The target is a beta-lactamase from a Flavobacteriales bacterium.

Target sequence: MRVHFPIILLLAACSGQPPPSAPAPDHRLRDDLAHLYTDRQLGGSFIGYDAQSGHWLFIDSARCDSATLPASTFKILGTLIGLESGVLPDAEHVIAWDGRDYGREAANRDLTLHAAYDASVYWYYRETVRRIGAAGFKHWLDTVGYGNADTTGGFDQCWVQGGLRITPRQQVIFLRKVHDEQLPFSARTYAITKDIMLREDTLGHRLRAKTGWAMSDADNIGWYVGWVEAPERAPYFFANRISTSDTAHATFAQDRIEIAKKVLREEGVWP

Starting minibinder sequence: METTKEIYERKYKELQEENADFFDLYMKYLSIKKGGKIVPSEDSKGFSDKTLENIEKMYNKLMEVLLEEVIEEVIENELKK

Predicted structure:
């Protein structure tokens, strides 16, 4: 009686468009986990790459190809290019506080690179990019292929307010290149950056990551991007991006991390 | 024993640490605003009045949660006396 569904799918392909792709053996669609976002009144997407199996995981695959501001997730790249260009000689390089009140004690002090990453201090990275200079900074973004590499809106602020855009997929592709040392950075630059990226080390599992928060007319955008290392397996790379139009969402910062960790636990890569 | 002011200052510092990315954005917003309006400059490019309104609303919500937590702790401390 109802065997025509396969025929209907084939007929849709005959409309001059390729048929909907069957999931590739290396792709897993997990929209059943969308409740992790909707239970918190959030929009969101998750993309994972398991280097052990070569498999990709998607929660809302269409959103994984939608670009937004990277916000503070840019600081991974900012650290790499600051070190490689030589404007930051090492993780302990101090940039002196200019005496402006940035609204929190963690920002209102002389800072090392390591401390500025840990506390997500915008002015440290703004000064770093200024020391690289506009032409050098654009050259680095183009060389890395970081998102759309668009430095319009002010080259020293384009990651928080400007033209720079990146998708969750592009984040994971970038993170894989950083982990695998496939960009034109020295081994020293990679080692320092990876050390700085360490967020958690529990039960032999290490989480190297960065958060971000961007706001626009339409949305709050929250990021958590990075990778997990565990004994006797290849790493697992991820980008979690949440969104809300609700300017009263009080747990938004924590939700970036908590949702990502729940997905990582579902994947068996985080304890 | 902490005073009410000391409880507030401790919890505000904790809130800033938990929401560091947002507070950097909020302080950027304060630096480009004068008299409730964006002051046009290189620093204000890419921010609309709507985006600035949304930043302010999020800040106000975080402050509401903070004040509720402070009040709860003060009341708990008074009930233990």
């Amino acid at each position: 009686m109802r065997v025509h569904f396969p025929i209907i799918l084939l007929l849709a392909a005959c409309s001059g468009q390729p048929p909907p792709s069957a999931p590739a053996p290396d792709h897993r669609l997990r929209d059943d986990l969308a409740h992790l976002y909707t239970d918190r009144q959030l929009g969101g997407s998750f993309i994972g790459y398991d280097a052990q199996s070569g498999h990709w995981l998607f929660i809302d695959s269409a959103r994984c190809d939608s670009a937004t501001l990277p916000a503070s997730t840019f600081k991974i790249l900012g650290t790499l290019i600051g070190l490689e260009s030589g404007v930051l000689p090492d993780a302990e390089h101090v940039i002196a506080w200019d005496g402006r009140d940035y609204g929190r004690e963690a920002a209102n002090r002389d800072l090392t690179l390591h401390a500025a990453y840990d506390a997500s201090v915008y002015w440290y990275y703004r000064e770093t990019v200024r020391r690289i200079g506009a032409a050098g900074f654009k050259h680095w973004l183009d060389t890395v292929g970081y998102g759309n590499a668009d430095t319009t809106g002010g080259f020293d602020q384009c990651w928080v307010q400007g033209g720079l855009r990146i998708t969750p997929r592009q984040q994971v592709i970038f993170l894989r290149k950083v982990h695998d040392e496939q960009l034109p950075f020295s081994a020293r630059t990679y080692a320092i950056t990876k050390d700085i990226m360490l967020r958690e080390d529990t039960l032999g599992h290490r989480l190297r990551a960065k958060t971000g928060w961007a706001m626009s007319d339409a949305d709050n955008i929250g990021w958590y991007v990075g990778w997990v290392e565990a004994p006797e397996r290849a790493p697992y790379f991820f980008a979690n991006r949440i969104s809300t139009s609700d300017t009263a969402h009080a747990t938004f910062a924590q939700d970036r991390i908590e949702i990502a960790k729940k997905v990582l636990r579902e994947e068996g890569v985080w304890p | 024993m902490e005073t009410t002011k000391e409880i507030y200052e401790r919890k505000y510092k904790e809130l800033q640490e938990e929401n560091a990315d947002f507070f950097d954005l909020y302080m950027k917003y304060l630096s480009i605003k004068k008299g409730g309006k964006i002051v046009p400059s290189e620093d204000s490019k890419g921010f609309s009045d709507k985006t600035l309104e949304n930043i302010e609303k999020m800040y106000n919500k975080l402050m509401e949660v903070l004040l509720e937590e402070v009040i709860e702790e003060v009341i708990e401390n008074e009930l233990k006396k």

Every structure here is modeled, and every statement about binding is a prediction drawn from those models, not a measurement.

Trial 1 applies D24S/E42K to the starting design, and computed binding is about the same. On the binder's first helix, D24 forms a salt bridge with target R104 and a hydrogen bond to the backbone of target Y122; serine bonds to the backbone of target S120 instead. Binder loop position 42 goes from marginal contact to nothing steady. The gains and losses may offset each other, and neither change is kept.

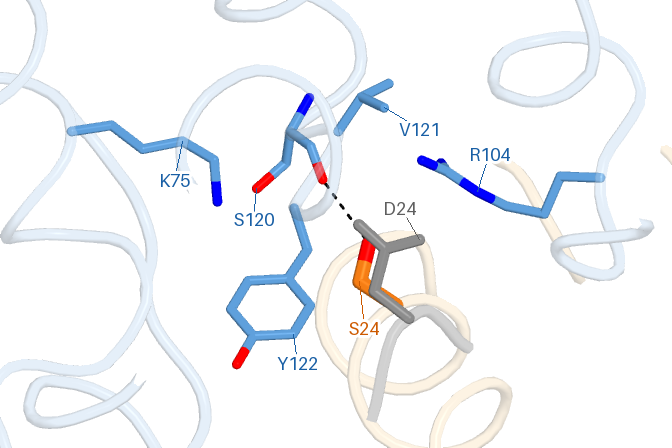
D24S is shown with the old side chain in gray, the new one in orange, and target K75, R104, S120, V121 and Y122 in blue. Throughout, dashed lines are the polar contacts of just the one model drawn; a bond that most other predictions lack is treated as absent in the text.

Trial 2 makes M27E, and predicted affinity is much higher. The binder's methionine lies against target D101, Y102 and G103, and glutamate retains the contacts with Y102 and G103. Nearby, binder D24 gains a salt bridge to target K75. An acid plausibly suits a region containing target R104, although no direct bridge from E27 appears in this model and its own contacts do not explain so large a gain. This design becomes the current lead.

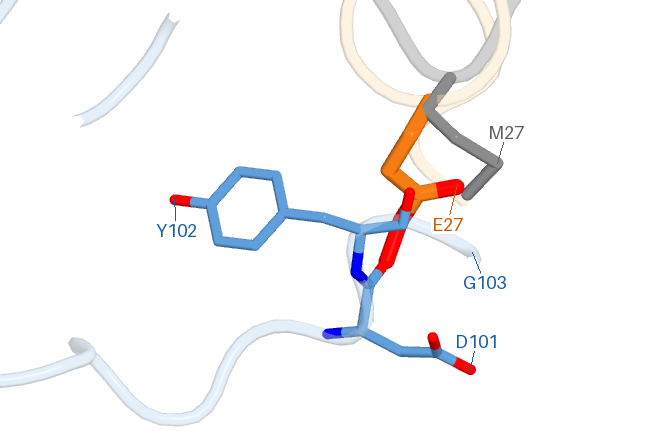
M27E is shown beside target D101, Y102 and G103.

Trial 3 adds D24S/K28L, which ranks higher than the current lead. Binder position 24 trades its salt bridges with target K75 and R104 for hydrogen bonds to target S72, K75 and the S120 backbone. Binder L28 rests against target Q157 and V160, giving up the lysine's hydrogen bond to Q157. Meanwhile, binder E27 gains contact with target V121 and Y122, including a bond to the Y122 backbone that D24 previously engaged.

The smaller serine may let E27 settle into this site, and leucine may help by removing a positive charge near target R126, but the trial cannot separate the two. Both are carried forward.

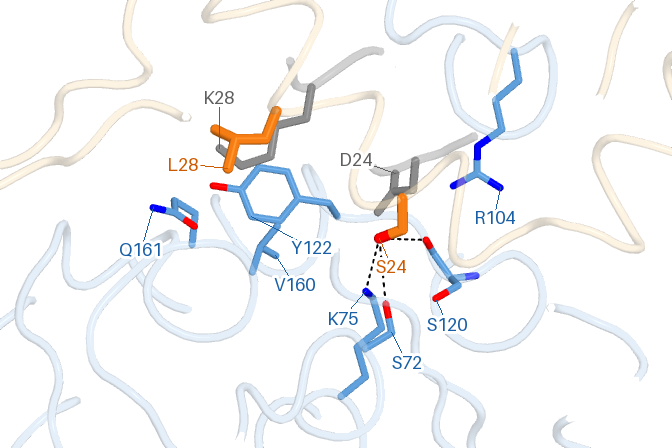
D24S/K28L is shown among target S72, K75, R104, S120, Y122, V160 and Q161.

Trial 4, S44I, ranks level with the current lead. The binder's loop serine only grazes the target, whereas isoleucine reaches target Y122. Binder S24 loses its hydrogen bonds to target S72 and K75, which suggests that they are either dispensable or compensated here. The change is dropped.

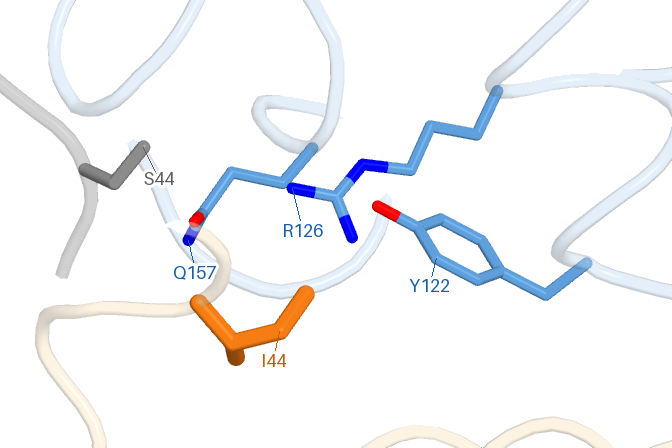
S44I is shown near target Y122, R126 and Q157, with the old binder overlaid on the new pose.

In trial 5, E27F, computed binding goes down. In the current lead, binder E27 forms a salt bridge with target R104 and hydrogen bonds to the backbone of target Y122 and W123. Phenylalanine can do neither and lies against target Y102 and G103. Aromatic packing appears to be a poor substitute for those polar interactions, so glutamate stays.

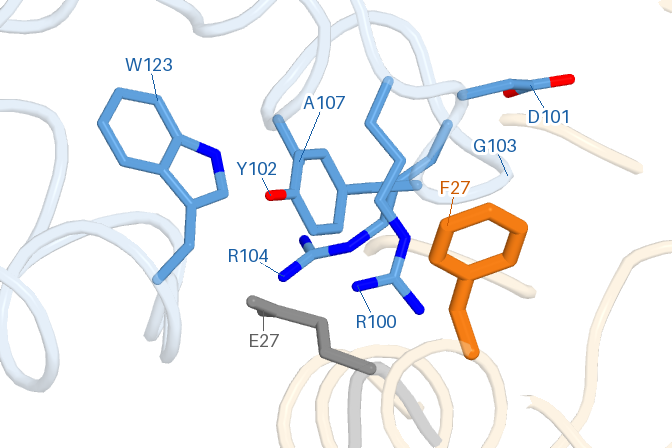
E27F is shown with target residues including Y102, G103, R104 and W123.

Trial 6 combines S24D/T51R and underperforms badly in silico. Binder D24 recovers its salt bridges with target K75 and R104 and its bond to the target Y122 backbone, which binder E27 loses. On the binder's second helix, T51 had hydrogen-bonded to target D217; arginine engages target M215 instead. Competition between the binder's acids and loss of the D217 bonds are both plausible causes, and neither is isolated. Both changes are discarded.

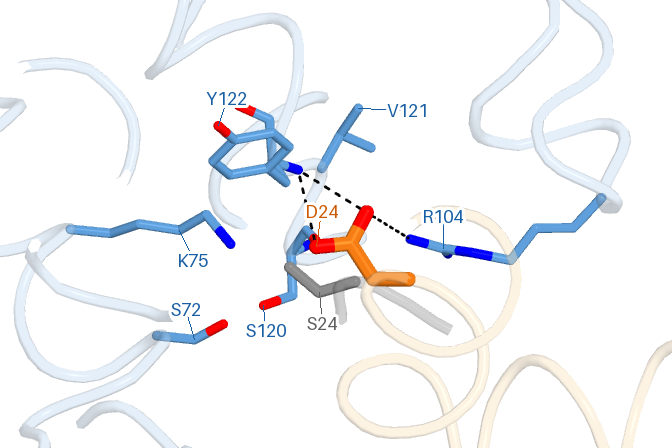
S24D is shown among target S72, K75, R104, S120, V121 and Y122.

Trial 7 introduces I38K, leaving predicted affinity essentially unchanged. The binder's loop isoleucine only brushes target R130 and Q157, and lysine finds no stable partner. There seems to be little to lose at this position, and the current lead stands.

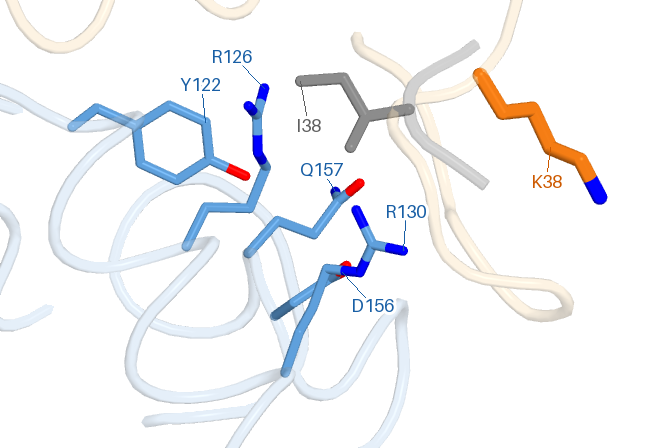
I38K is shown with target Y122, R126, R130, D156 and Q157.

Trial 8, K45H, makes no clear difference to computed binding. The binder's lysine has only fleeting contact with target G153. Histidine sits against that glycine, and its backbone hydrogen-bonds to target G153 and Q157. These added loop contacts bring no evident benefit, and the change is not retained.

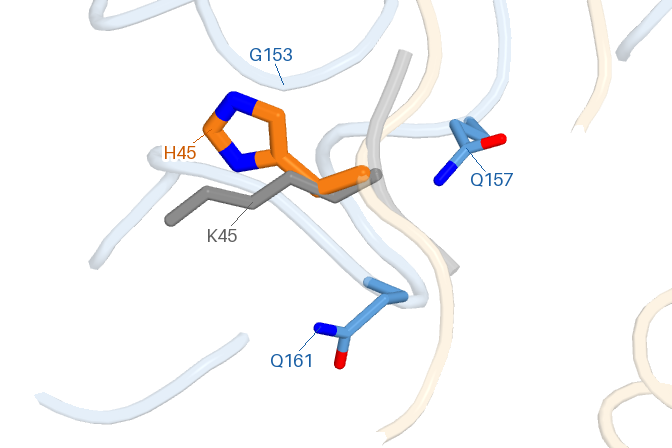
K45H is shown next to target G153, Q157 and Q161.

With P40Y in trial 9, the design ranks about the same. Binder P40 touches target D156, while the larger tyrosine merely skims target Q157. The proline's contact appears to count for little, and the ring finds no pocket. The current lead is unchanged.

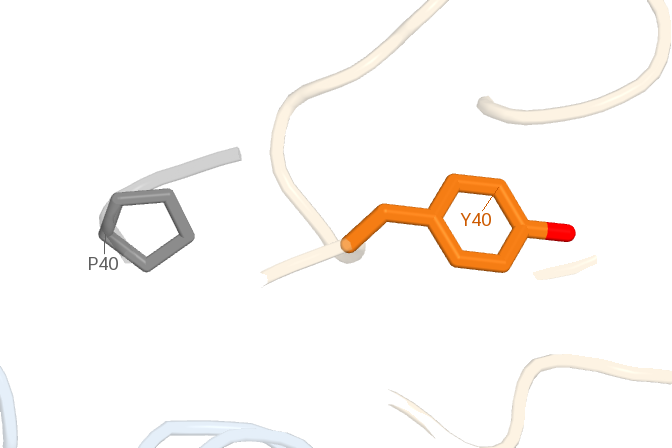
P40Y is shown with the old binder overlaid on the new pose and no target residue close enough to draw.

Trial 10, E18K/S44G, performs on a par with the current lead in silico. Binder position 18 stays at the fringe of target A253, Q254 and R256 with either charge, and glycine at binder position 44 loses an already faint contact. Both sites seem too loosely engaged for these changes to register, and neither is kept.

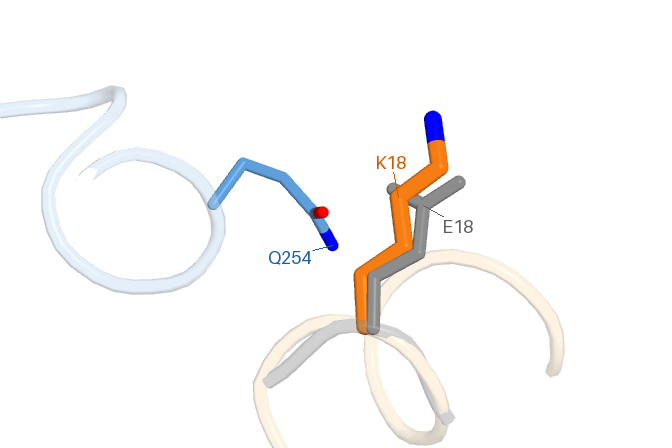
E18K is shown near target Q254.

Trial 11 makes E27L, which is expected to reduce affinity. Like phenylalanine, the binder's leucine settles against target Y102 and G103, without the salt bridge to target R104 or the backbone bonds to target Y122 and W123. A similar result from an aliphatic and an aromatic side chain points to the missing carboxylate as the likely cause. E27 is retained.

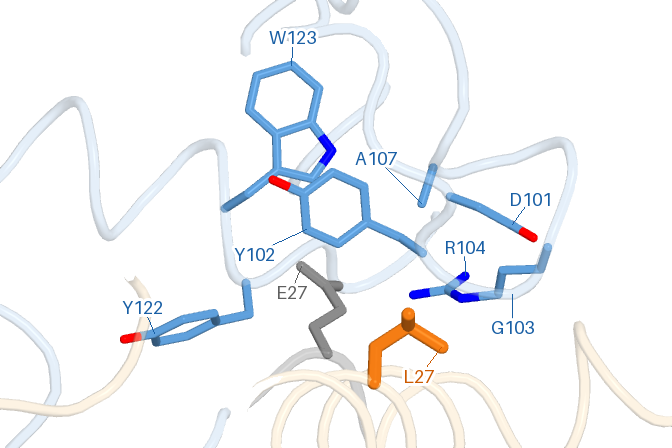
E27L is shown with target residues including Y102, G103, R104, Y122 and W123.

In trial 12, I38V, computed binding holds steady. The shorter binder side chain keeps a glancing contact with target R130 and loses the one with target Q157, consistent with a peripheral position. The change is set aside.

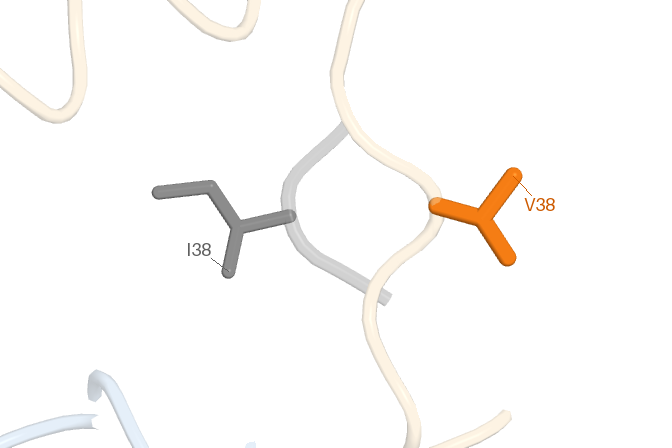
I38V is shown with the old binder superimposed on the new pose; no target residue is near enough to appear.

Trial 13 pairs E27F/S41H and ranks lower. Binder F27 has no lasting contact with the target this time. In the binder's loop, H41 packs against and hydrogen-bonds to target R100, replacing the serine's contact with target F155. Since E27F also underperforms alone, it probably accounts for the decline, which the new histidine contacts do not rescue. Neither change is adopted.

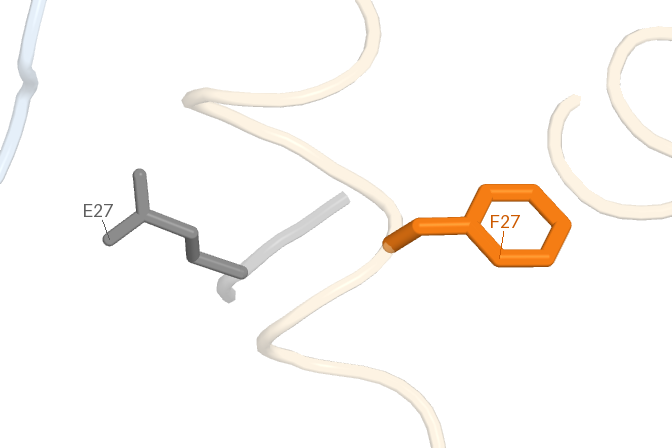
E27F is shown with the old binder laid over the new pose and no target residue within drawing range.

Trial 15's predecessor aside, trial 14 tests I38Y, and predicted affinity is about level. Tyrosine reaches further than the binder's isoleucine, lying against target R126 and hydrogen-bonding to target D156. Even so, it fares like lysine and valine at this position, and I38 remains.

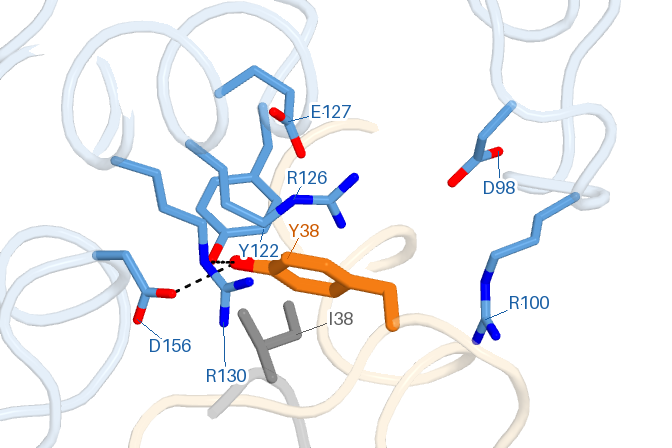
I38Y is shown with target residues including R126, R130 and D156, with the old binder overlaid on the new pose.

Trial 15 introduces S24W/E27W, and computed binding goes down sharply. Binder W24 meets target Y102 and Y122 in place of the serine's bonds to target S72, K75 and S120. Binder W27 touches target Y102 and bonds to the target D101 backbone, losing the glutamate's polar network. The whole pose shifts, suggesting that this site cannot accommodate both bulky rings in the original arrangement, though their separate costs are unknown. The pair is rejected.

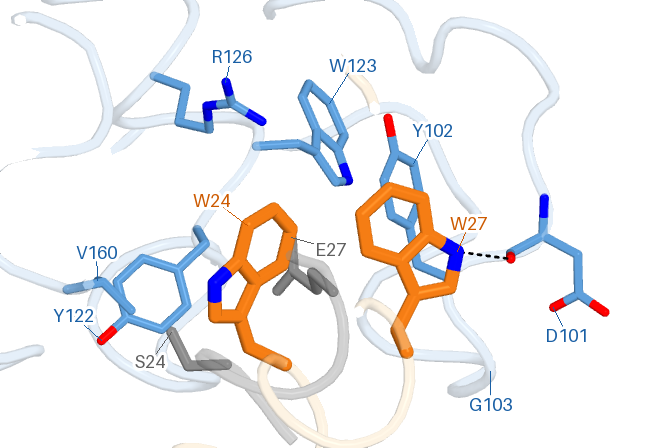
S24W/E27W is shown among target D101, Y102, G103, Y122, W123, R126 and V160.

Trial 16, Y26R, ranks alongside the current lead. Although binder position 26 is on the helix that meets the target, neither tyrosine nor arginine makes a persistent contact from it, which probably explains the tolerance. Tyrosine stays.

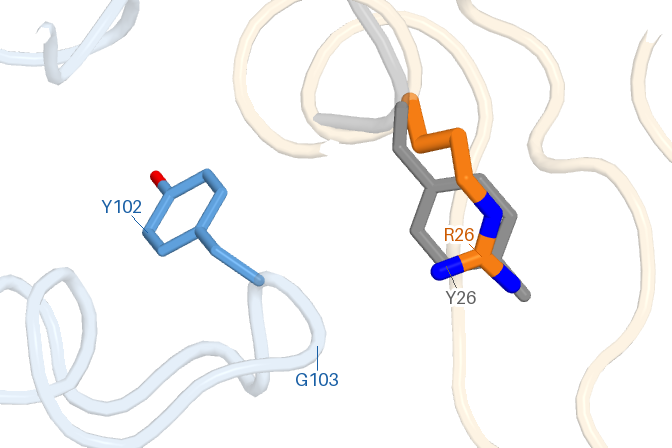
Y26R is shown with target Y102 and G103.

Trial 17 makes G46V, which outperforms the current lead in silico. The binder's loop glycine hardly reaches target Q161, whereas valine packs against both Q157 and Q161 of the target. Binder E42 and D43 also gain salt bridges to target R130 and R126, respectively. Valine may fill a gap while restricting a flexible loop to a conformation that presents those acids. The change is kept.

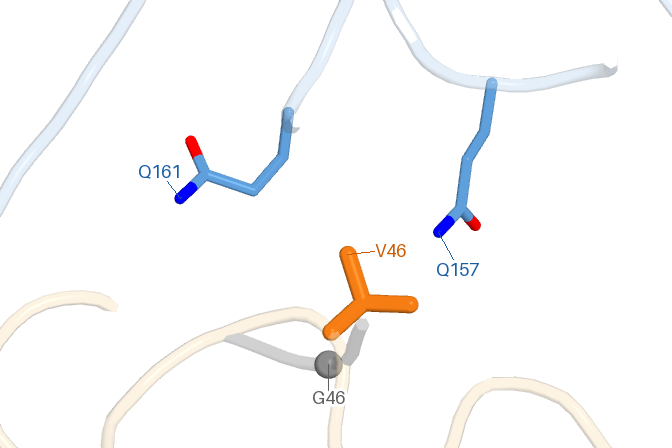
G46V is shown beside target Q157 and Q161.

The best design overall carries D24S/M27E/K28L/G46V. It ranks far higher than the start, and its interface is predicted with confidence.

Final sequence: METTKEIYERKYKELQEENADFFSLYELYLSIKKGGKIVPSEDSKVFSDKTLENIEKMYNKLMEVLLEEVIEEVIENELKK

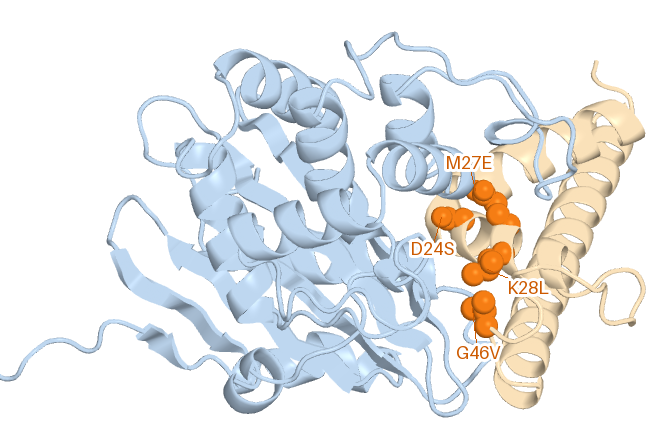
The final complex is shown with the target in pale blue, the binder in pale orange, and side chains that differ from the start as orange spheres.

The predictions most clearly favor glutamate at binder position 27, where it can pair with target R104 and bond to the backbone of target Y122 and W123. Around it, they favor a small polar serine at binder position 24 together with leucine at 28, the latter against target Y122 and V160. That support applies to the pair, since D24S brings no gain in the earlier design with M27 and E42K. In the binder's loop, they favor valine over glycine at 46, against target Q157 and Q161.

Other modeled contacts persist from start to finish, though no trial isolates their worth. Binder D21 forms salt bridges with target K210 and R256. The hydrophobic binder residues F22, L25, I55 and M58 cover target W213 and M215, and the small polar binder residues S48, T51 and N54 hydrogen-bond to target D217.

The predictions disfavor hydrophobic replacements for binder E27, tryptophans at both 24 and 27, and aspartate at 24 combined with arginine at 51. The changes tried at binder positions 18, 26, 38, 40, 44 and 45 leave computed binding about the same, even where they add contacts. What the models reward is a well-placed carboxylate with compact neighbors and a loop that packs closely against the target.